# Designing a minibinder against a PemK/MazF family toxin

The target is a type II toxin-antitoxin system PemK/MazF family toxin from an unclassified Paenibacillus.

Target sequence: MPHPIFPTTPTPIKVENTDKGCVHWFNFSNLNMTDASTMDYVHPCIIIGKFRPKQNRVIISPITGVSNRLVENGKLKYPYHAALTVQDNSFLEKDSVVLLDQVFTIAKSDLCEEWFMGKVRNTQSIDQAIFYNFDLFESIHEAFNELLIQYKGEYSKRFSRK

Starting binder sequence: SKEEMDRKFKKLSDNLKELLEVFDKMFFDDSEEVQKEFEKRTKEFLDAIREIFSKEKAIKVIEEQIKEAQRQGNGVANALFQYLAELLKS

Computed backbone of the complex, before any changes:
Amino acid sequence: MPHPIFPTTPTPIKVENTDKGCVHWFNFSNLNMTDASTMDYVHPCIIIGKFRPKQNRVIISPITGVSNRLVENGKLKYPYHAALTVQDNSFLEKDSVVLLDQVFTIAKSDLCEEWFMGKVRNTQSIDQAIFYNFDLFESIHEAFNELLIQYKGEYSKRFSRK
Amino acid sequence: SKEEMDRKFKKLSDNLKELLEVFDKMFFDDSEEVQKEFEKRTKEFLDAIREIFSKEKAIKVIEEQIKEAQRQGNGVANALFQYLAELLKS
């Protein structure tokens, strides 16, 4: 689906269009990613979480069209992906996949009403994929502890010199 | 002292664990209580890292963790660390 042209004077996003399940065109080139599989251009994204209303942040994942890379035996290959159908989400041009292994916080000011696409009402499959991410939190905490050991050695060296 | 520094590093590690657990809740519980708990745990984590590191070093520590979350493919952790880095920079 060709993305809309960015408006000269964008209309500020309405608060109700930043709720969980809201889908927007977003320019992913603004995210400095090291993973070559991430989106490089303007692509749809879905809001999967938000901060308090006065915080200028939402949490998003990209959406891409279904392809043979993402499907095996008629099912999604990966538990951290979620399917979106045009039947349930008529604002989509084609059946799509939410890539919940790719999650970012973005400013609400990077959204505008002209790029709002619609809202996914039933987020059950998205919630299941998010739960898979939480199973990985122990690995994240372990990696943080390993990083702290490195820095703790550096600080112990400083105390020894004094 | 060495013992005092060990306690500060342990406090920092423990605060991250608590923050991750609350961040988990936020995806499914939109109550004001969970949001306030997230803000509290965020402040506690930021206070703990600031007790150990300068502003510049604290940012570098979090940016290294952003790269690690990305390497592991953990998008949710990546989002949290990006938020923390922005708070440290402000």

Nothing was measured in a lab: every structure and every effect is a computer prediction.

## N78V and E86W

Problem: Do N78V and E86W hurt the starting design's binding?

Solution: No, predicted binding is essentially unchanged. In binder helix 4, Asn78 hydrogen-bonds to the backbone of target Val103, and Glu86 forms a salt bridge with target Arg57. Neither replacement makes a steady contact, so both polar links appear dispensable. The starting design stays.

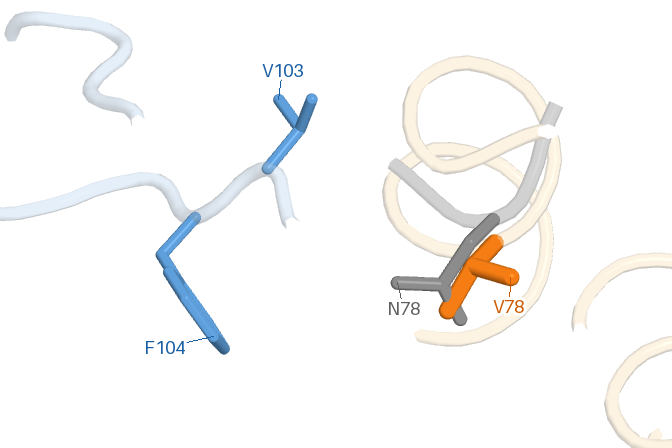
N78V beside target Val103 and Phe104, with the old side chain gray, the new one orange and target residues blue. In every panel, a dashed line is a polar contact in that particular model; some don't hold up in repeat predictions, and the text doesn't count them.

## Q35W and Y83V

Problem: Is binding preserved, improved or reduced following Q35W and Y83V?

Solution: Preserved, in the prediction. In binder helix 2, Trp35 trades a hydrogen bond to the backbone of target Arg52 for added contact with Pro53. Binder Val83 meets target Phe51, whereas tyrosine only grazed Gln55. The extra packing brings no evident advantage, and neither change is kept.

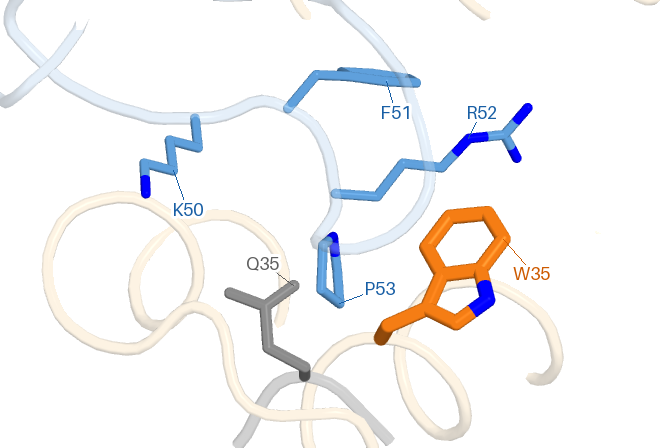
Q35W beside target Phe51, Arg52 and Pro53.

## S13G and D24Y

Problem: What is the binding outcome of S13G and D24Y?

Solution: A predicted improvement. In binder helix 1, Asp24 touched only target Phe134, while Tyr24 covers Ile130, Phe131 and Phe134. An aromatic ring plausibly suits this oily patch better than a charge. Binder Gly13 keeps a backbone hydrogen bond to target His141 but loses serine's bonds to His141 and Asn145. Their contributions cannot be separated, and both changes carry forward.

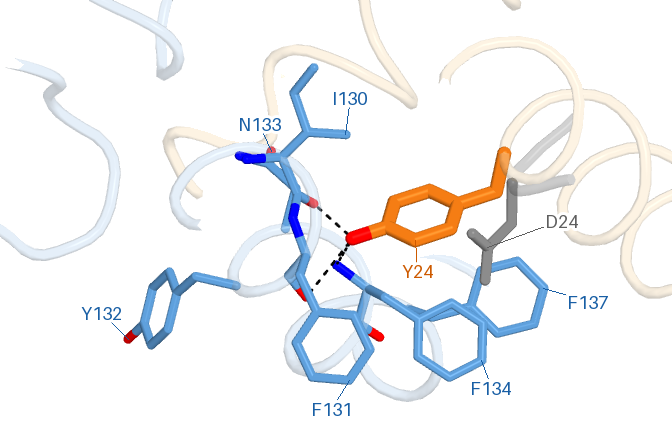
D24Y beside target Ile130, Phe131 and Phe134.

## E21Y and Q35D

Problem: Would a candidate with E21Y and Q35D outcompete the best design so far?

Solution: Plausibly not; the predictions look evenly matched. Binder Tyr21 reaches target Phe134, where glutamate had no steady contact. Binder Asp35 exchanges a hydrogen bond to the backbone of target Lys50 for a salt bridge with Arg52. These reasonable pairings yield no net gain, and neither is kept.

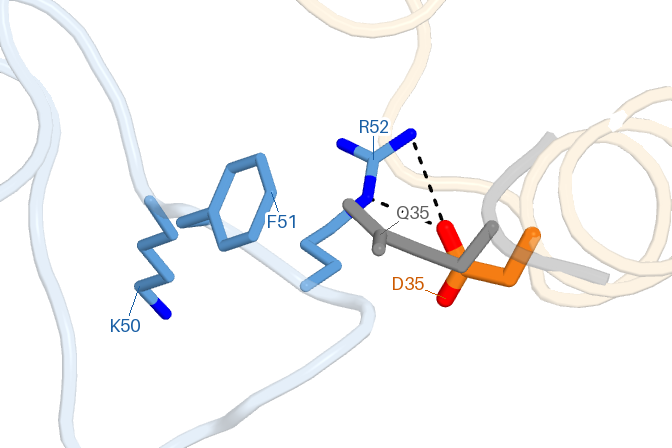
Q35D beside target Lys50, Phe51 and Arg52.

## L16T and F23M

Problem: Do L16T and F23M hurt binding?

Solution: Yes, they hurt predicted binding. In binder helix 1, Thr16 still touches target Phe144 but is smaller and more polar than leucine. Binder Met23 keeps target Phe51 and loses Ile59. Either change could weaken the hydrophobic face, and both are dropped.

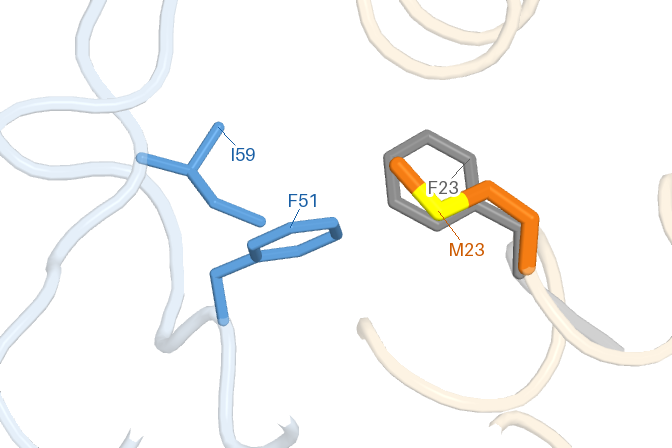
F23M beside target Phe51 and Ile59.

## Q35E and G73H

Problem: Is binding preserved, improved or reduced following Q35E and G73H?

Solution: Improved, as modelled. Gly73, in a binder loop, hardly reached the target; His73 rests against target Tyr80 and hydrogen-bonds to Asp101. Neighbouring binder Asn74 also gains contacts with target Asn133 and Ile140. Binder Glu35 loses the bond to target Lys50 and lies against Arg52 and Pro53. A better anchored loop is one possible explanation, and both changes carry forward.

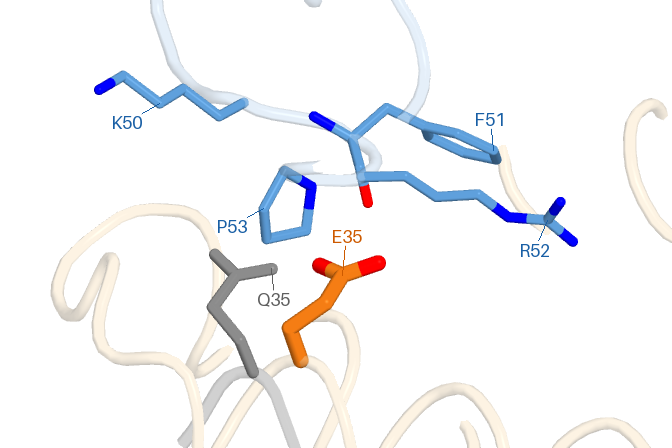
Q35E beside target Lys50, Arg52 and Pro53.

## F27E and E35A

Problem: What is the binding outcome of F27E and E35A?

Solution: A large predicted reduction. Phe27 in binder helix 1 sat among target Ile48, Ile59 and Ile130. Glutamate only skims this cluster, and its charge is probably unwelcome there. Binder Ala35 also loses target Pro53, so the cost may be shared. Both changes are dropped.

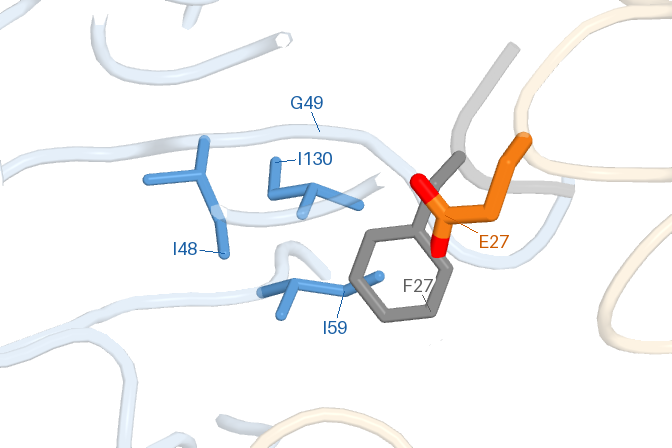
F27E beside target Ile48, Ile59 and Ile130.

## F27H and G75T

Problem: Would a candidate with F27H and G75T outcompete the best design so far?

Solution: No, it is predicted to lose by a wide margin. Binder His27 largely leaves the target's isoleucine cluster, suggesting that a polar ring is a poor substitute. In binder helix 4, Gly75 bonded to target Asn133 through its backbone; Thr75 hydrogen-bonds to target Asn133 and the Leu100 backbone, and touches Val103. These additions do not rescue the candidate, which is set aside.

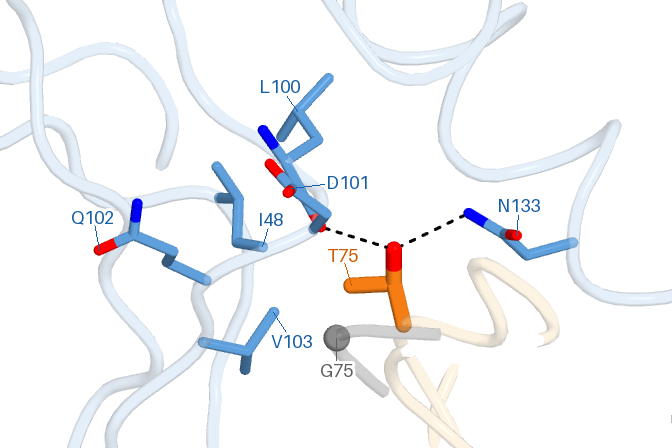
G75T beside target Leu100, Val103 and Asn133.

## G13A and A79L

Problem: Do G13A and A79L hurt binding?

Solution: No, they are predicted to help. In binder helix 4, Ala79 reached only target Val103, while Leu79 spans Ile59, Val103, Phe104 and Thr105, plausibly filling space against the target's strands. Binder Ala13 keeps the backbone bond to target His141 and may steady its own helix better than glycine. Both changes carry forward.

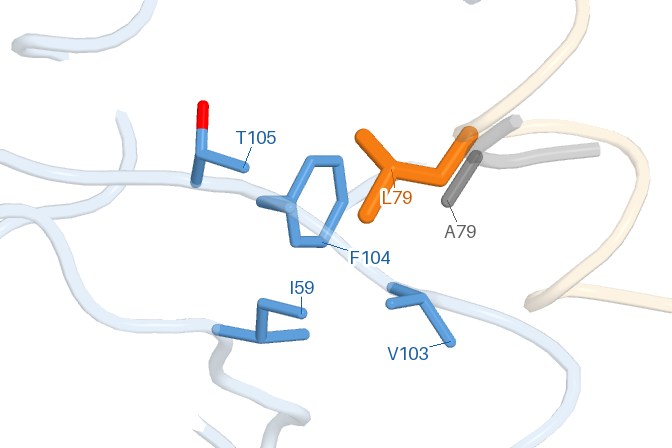
A79L beside target Ile59, Val103, Phe104 and Thr105.

## F27L and Y83F

Problem: Is binding preserved, improved or reduced following F27L and Y83F?

Solution: Predicted binding is preserved. Binder Phe83 keeps target Phe51 and loses Arg52. Binder Leu27 only brushes the target's isoleucines, yet this candidate holds up where those with glutamate or histidine fell sharply. Being nonpolar may therefore matter more at position 27 than close packing. Neither change is kept.

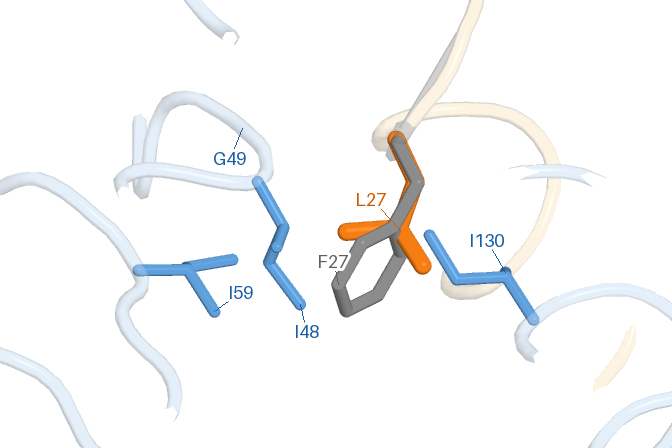
F27L beside target Ile48, Ile59 and Ile130.

## H73G and L79A

Problem: What is the binding outcome of H73G and L79A?

Solution: A large reduction in predicted binding. Binder Gly73 cannot lean on target Tyr80 as histidine did, and binder Ala79 retains target Val103 and Phe104 but loses Ile59 and Thr105. Shrinking both side chains probably loosens two anchors at once, so the binder keeps His73 and Leu79.

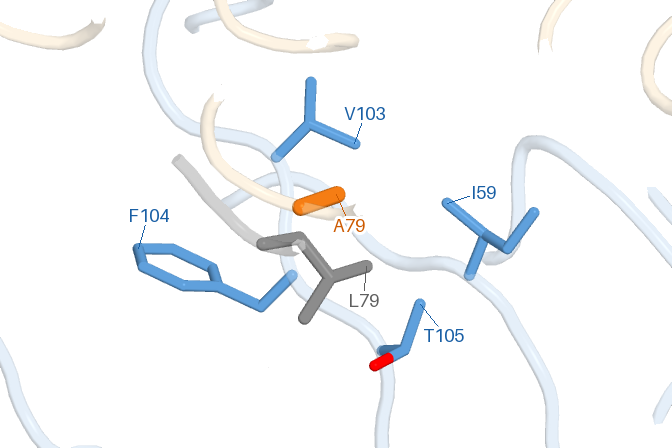
L79A beside target Ile59, Val103, Phe104 and Thr105.

## E35Q and H73G

Problem: Would a candidate with E35Q and H73G outcompete the best design so far?

Solution: No, it is expected to lose. Binder position 35 touches target Pro53 either way, while binder Gly73 gives up the packing against target Tyr80, making the loop the likelier cause. The drop is milder than when L79A accompanied H73G, which suggests that binder Leu79 contributes too. Neither change is kept.

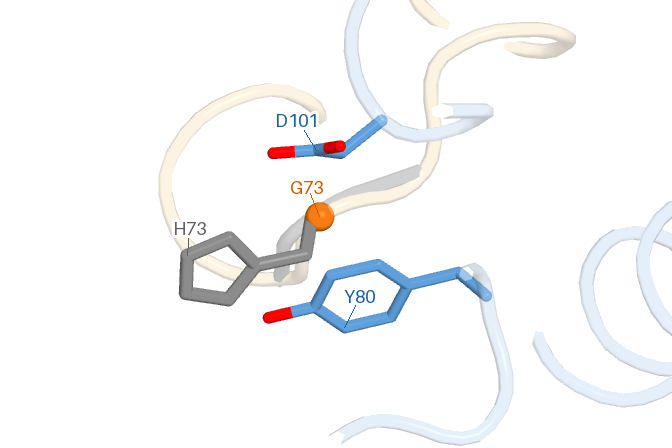
H73G beside target Tyr80 and Asp101.

## F45Y and N74R

Problem: Do F45Y and N74R hurt binding?

Solution: Yes, modelled binding suffers. In binder helix 2, Tyr45 loses most of phenylalanine's contact with target Phe144. In the binder loop, Arg74 hydrogen-bonds to the target backbone at Leu136 instead of Asn133, and no longer lies against Asn133 or Phe137. Either loss of fit could be responsible, and both changes are dropped.

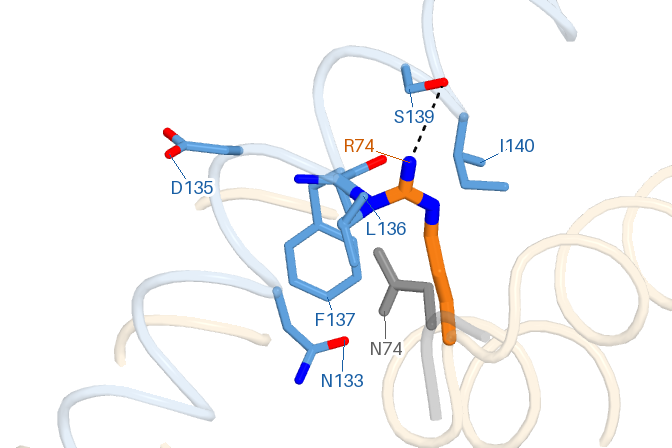
N74R beside target Asn133, Leu136, Phe137 and Ile140.

## D6Y and F53Y

Problem: Is binding preserved, improved or reduced following D6Y and F53Y?

Solution: Reduced, by prediction. In binder helix 1, Tyr6 replaces a salt bridge to target Lys152 with packing against Leu148, Tyr151 and Lys152. Meanwhile, binder loop residue 53 loses its hold on target Leu148, Tyr151 and Tyr155. The new packing apparently fails to repay what is disturbed, and neither change is kept.

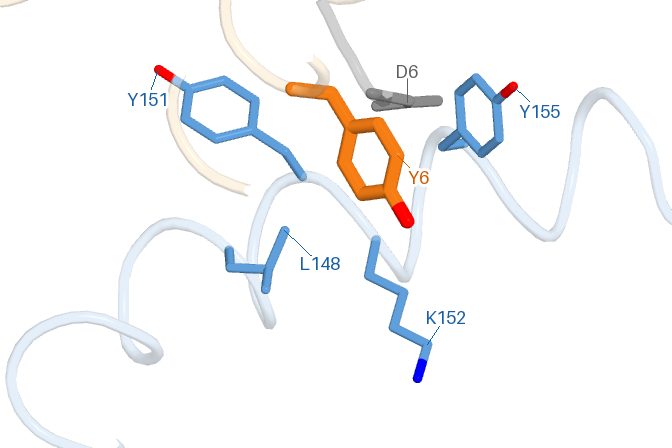
D6Y beside target Leu148, Tyr151 and Lys152.

## F45Q and F53Y

Problem: What is the binding outcome of F45Q and F53Y?

Solution: A predicted reduction. Binder Gln45 scarcely reaches target Phe144, and binder Tyr53 keeps target Tyr151 but loses Leu148 and Tyr155. Every candidate that adds polarity at either position fares worse, suggesting that this target helix prefers plain hydrophobic rings, although neither change is tested alone. Both phenylalanines stay.

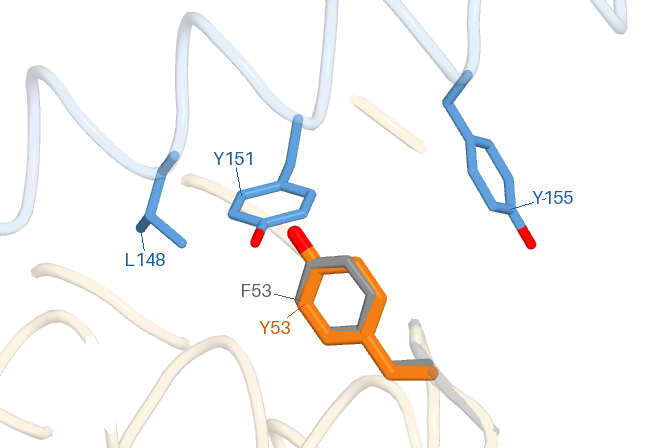
F53Y beside target Leu148, Tyr151 and Tyr155.

## A13N and H73G

Problem: Would a candidate with A13N and H73G outcompete the best design so far?

Solution: No, the prediction has it losing. Binder Asn13 adds side-chain hydrogen bonds to target His141 and Asn145 and reaches Leu148, but binder Gly73 again lets go of target Tyr80. The recurring loss with H73G points toward the loop, leaving asparagine's own effect unknown. Both changes are dropped.

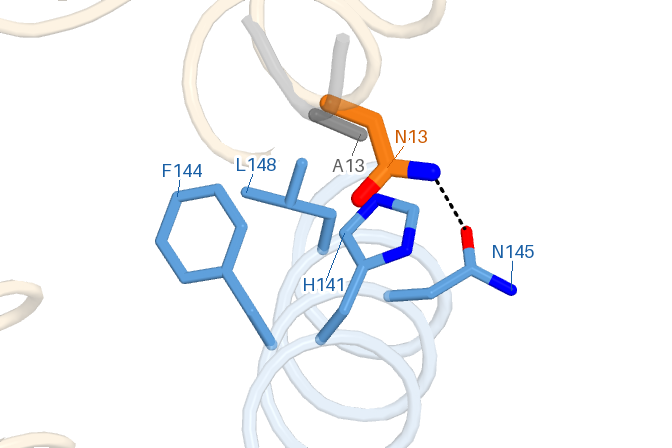
A13N beside target His141, Asn145 and Leu148.

## D30S and V76I

Problem: Do D30S and V76I hurt binding?

Solution: No, computed binding is essentially unchanged. Ser30, in a binder loop, loses aspartate's salt bridge to target Lys50. In binder helix 4, Ile76 adds target Ile130 to valine's contacts with Asn133 and Phe137. The effects may be small or may cancel, and neither change is kept.

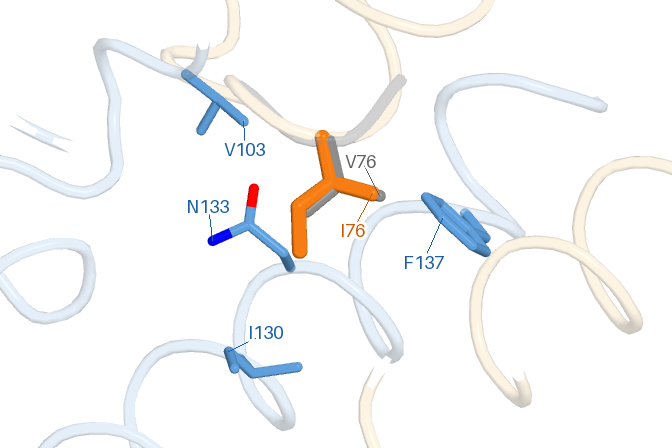
V76I beside target Ile130, Asn133 and Phe137.

## M26E and F28A

Problem: Is binding preserved, improved or reduced following M26E and F28A?

Solution: Reduced, as modelled. In binder helix 1, Glu26 gains a salt bridge and a backbone hydrogen bond with target Arg52, which methionine only grazed. Binder Ala28 touches target Phe131 but loses the ring's contacts with Asp127 and Ile130. Binder residues 74 to 76 also lose links to target Asn133. These losses plausibly outweigh the new charge pair, and both changes are dropped.

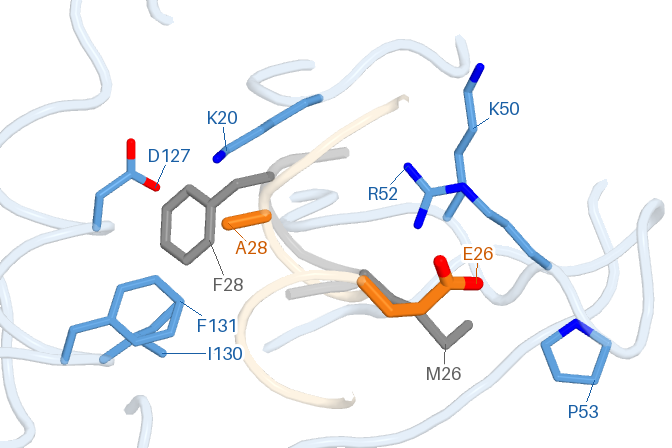
M26E and F28A beside target Arg52, Asp127, Ile130 and Phe131.

## S13A, D24Y, Q35E, G73H and A79L together

The best design overall is the candidate produced by G13A and A79L. It differs from the start by S13A, D24Y, Q35E, G73H and A79L, and is predicted to bind far better, with a confidently modelled interface.

Final binder sequence: SKEEMDRKFKKLADNLKELLEVFYKMFFDDSEEVEKEFEKRTKEFLDAIREIFSKEKAIKVIEEQIKEAQRQHNGVANLLFQYLAELLKS

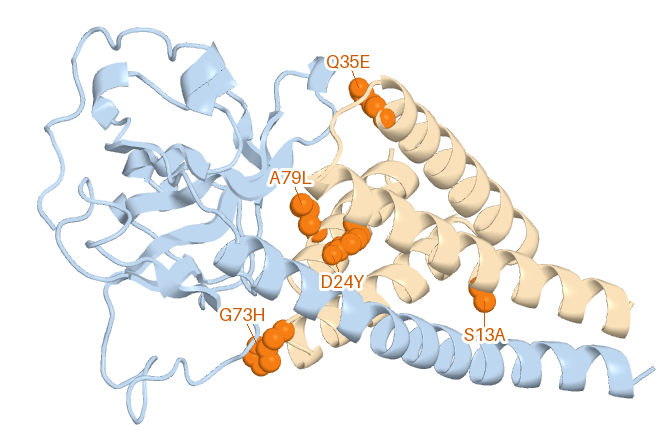
The final complex, with the target pale blue, the binder pale orange and side chains that differ from the start as orange spheres.

## What this target wants from a binder

Because the changes come in pairs, preferences at single positions are inferences. The predictions chiefly favor covering the target's hydrophobic surfaces. That means an aromatic binder Tyr24 over target Ile130, Phe131 and Phe134, and a bulky binder Phe28 by target Ile130. Binder position 27 should be phenylalanine or leucine, facing target Ile48, Ile59 and Ile130. Binder position 79 does better as leucine than alanine against the target strand around Val103.

They also favor keeping binder Leu16 and Phe45 against target Phe144, binder Phe23 against target Phe51, and binder Phe53 against target Leu148, Tyr151 and Tyr155. In the loop before helix 4, they favor binder His73 on target Tyr80 and binder Asn74 bonded to the backbone of target Asn133.

The predictions argue against polar replacements at binder positions 16, 27, 45 and 53, and against shrinking positions 28, 73 and 79. Binder position 35 accepts varied side chains, and extra salt bridges or hydrogen bonds are no reliable substitute for hydrophobic fit.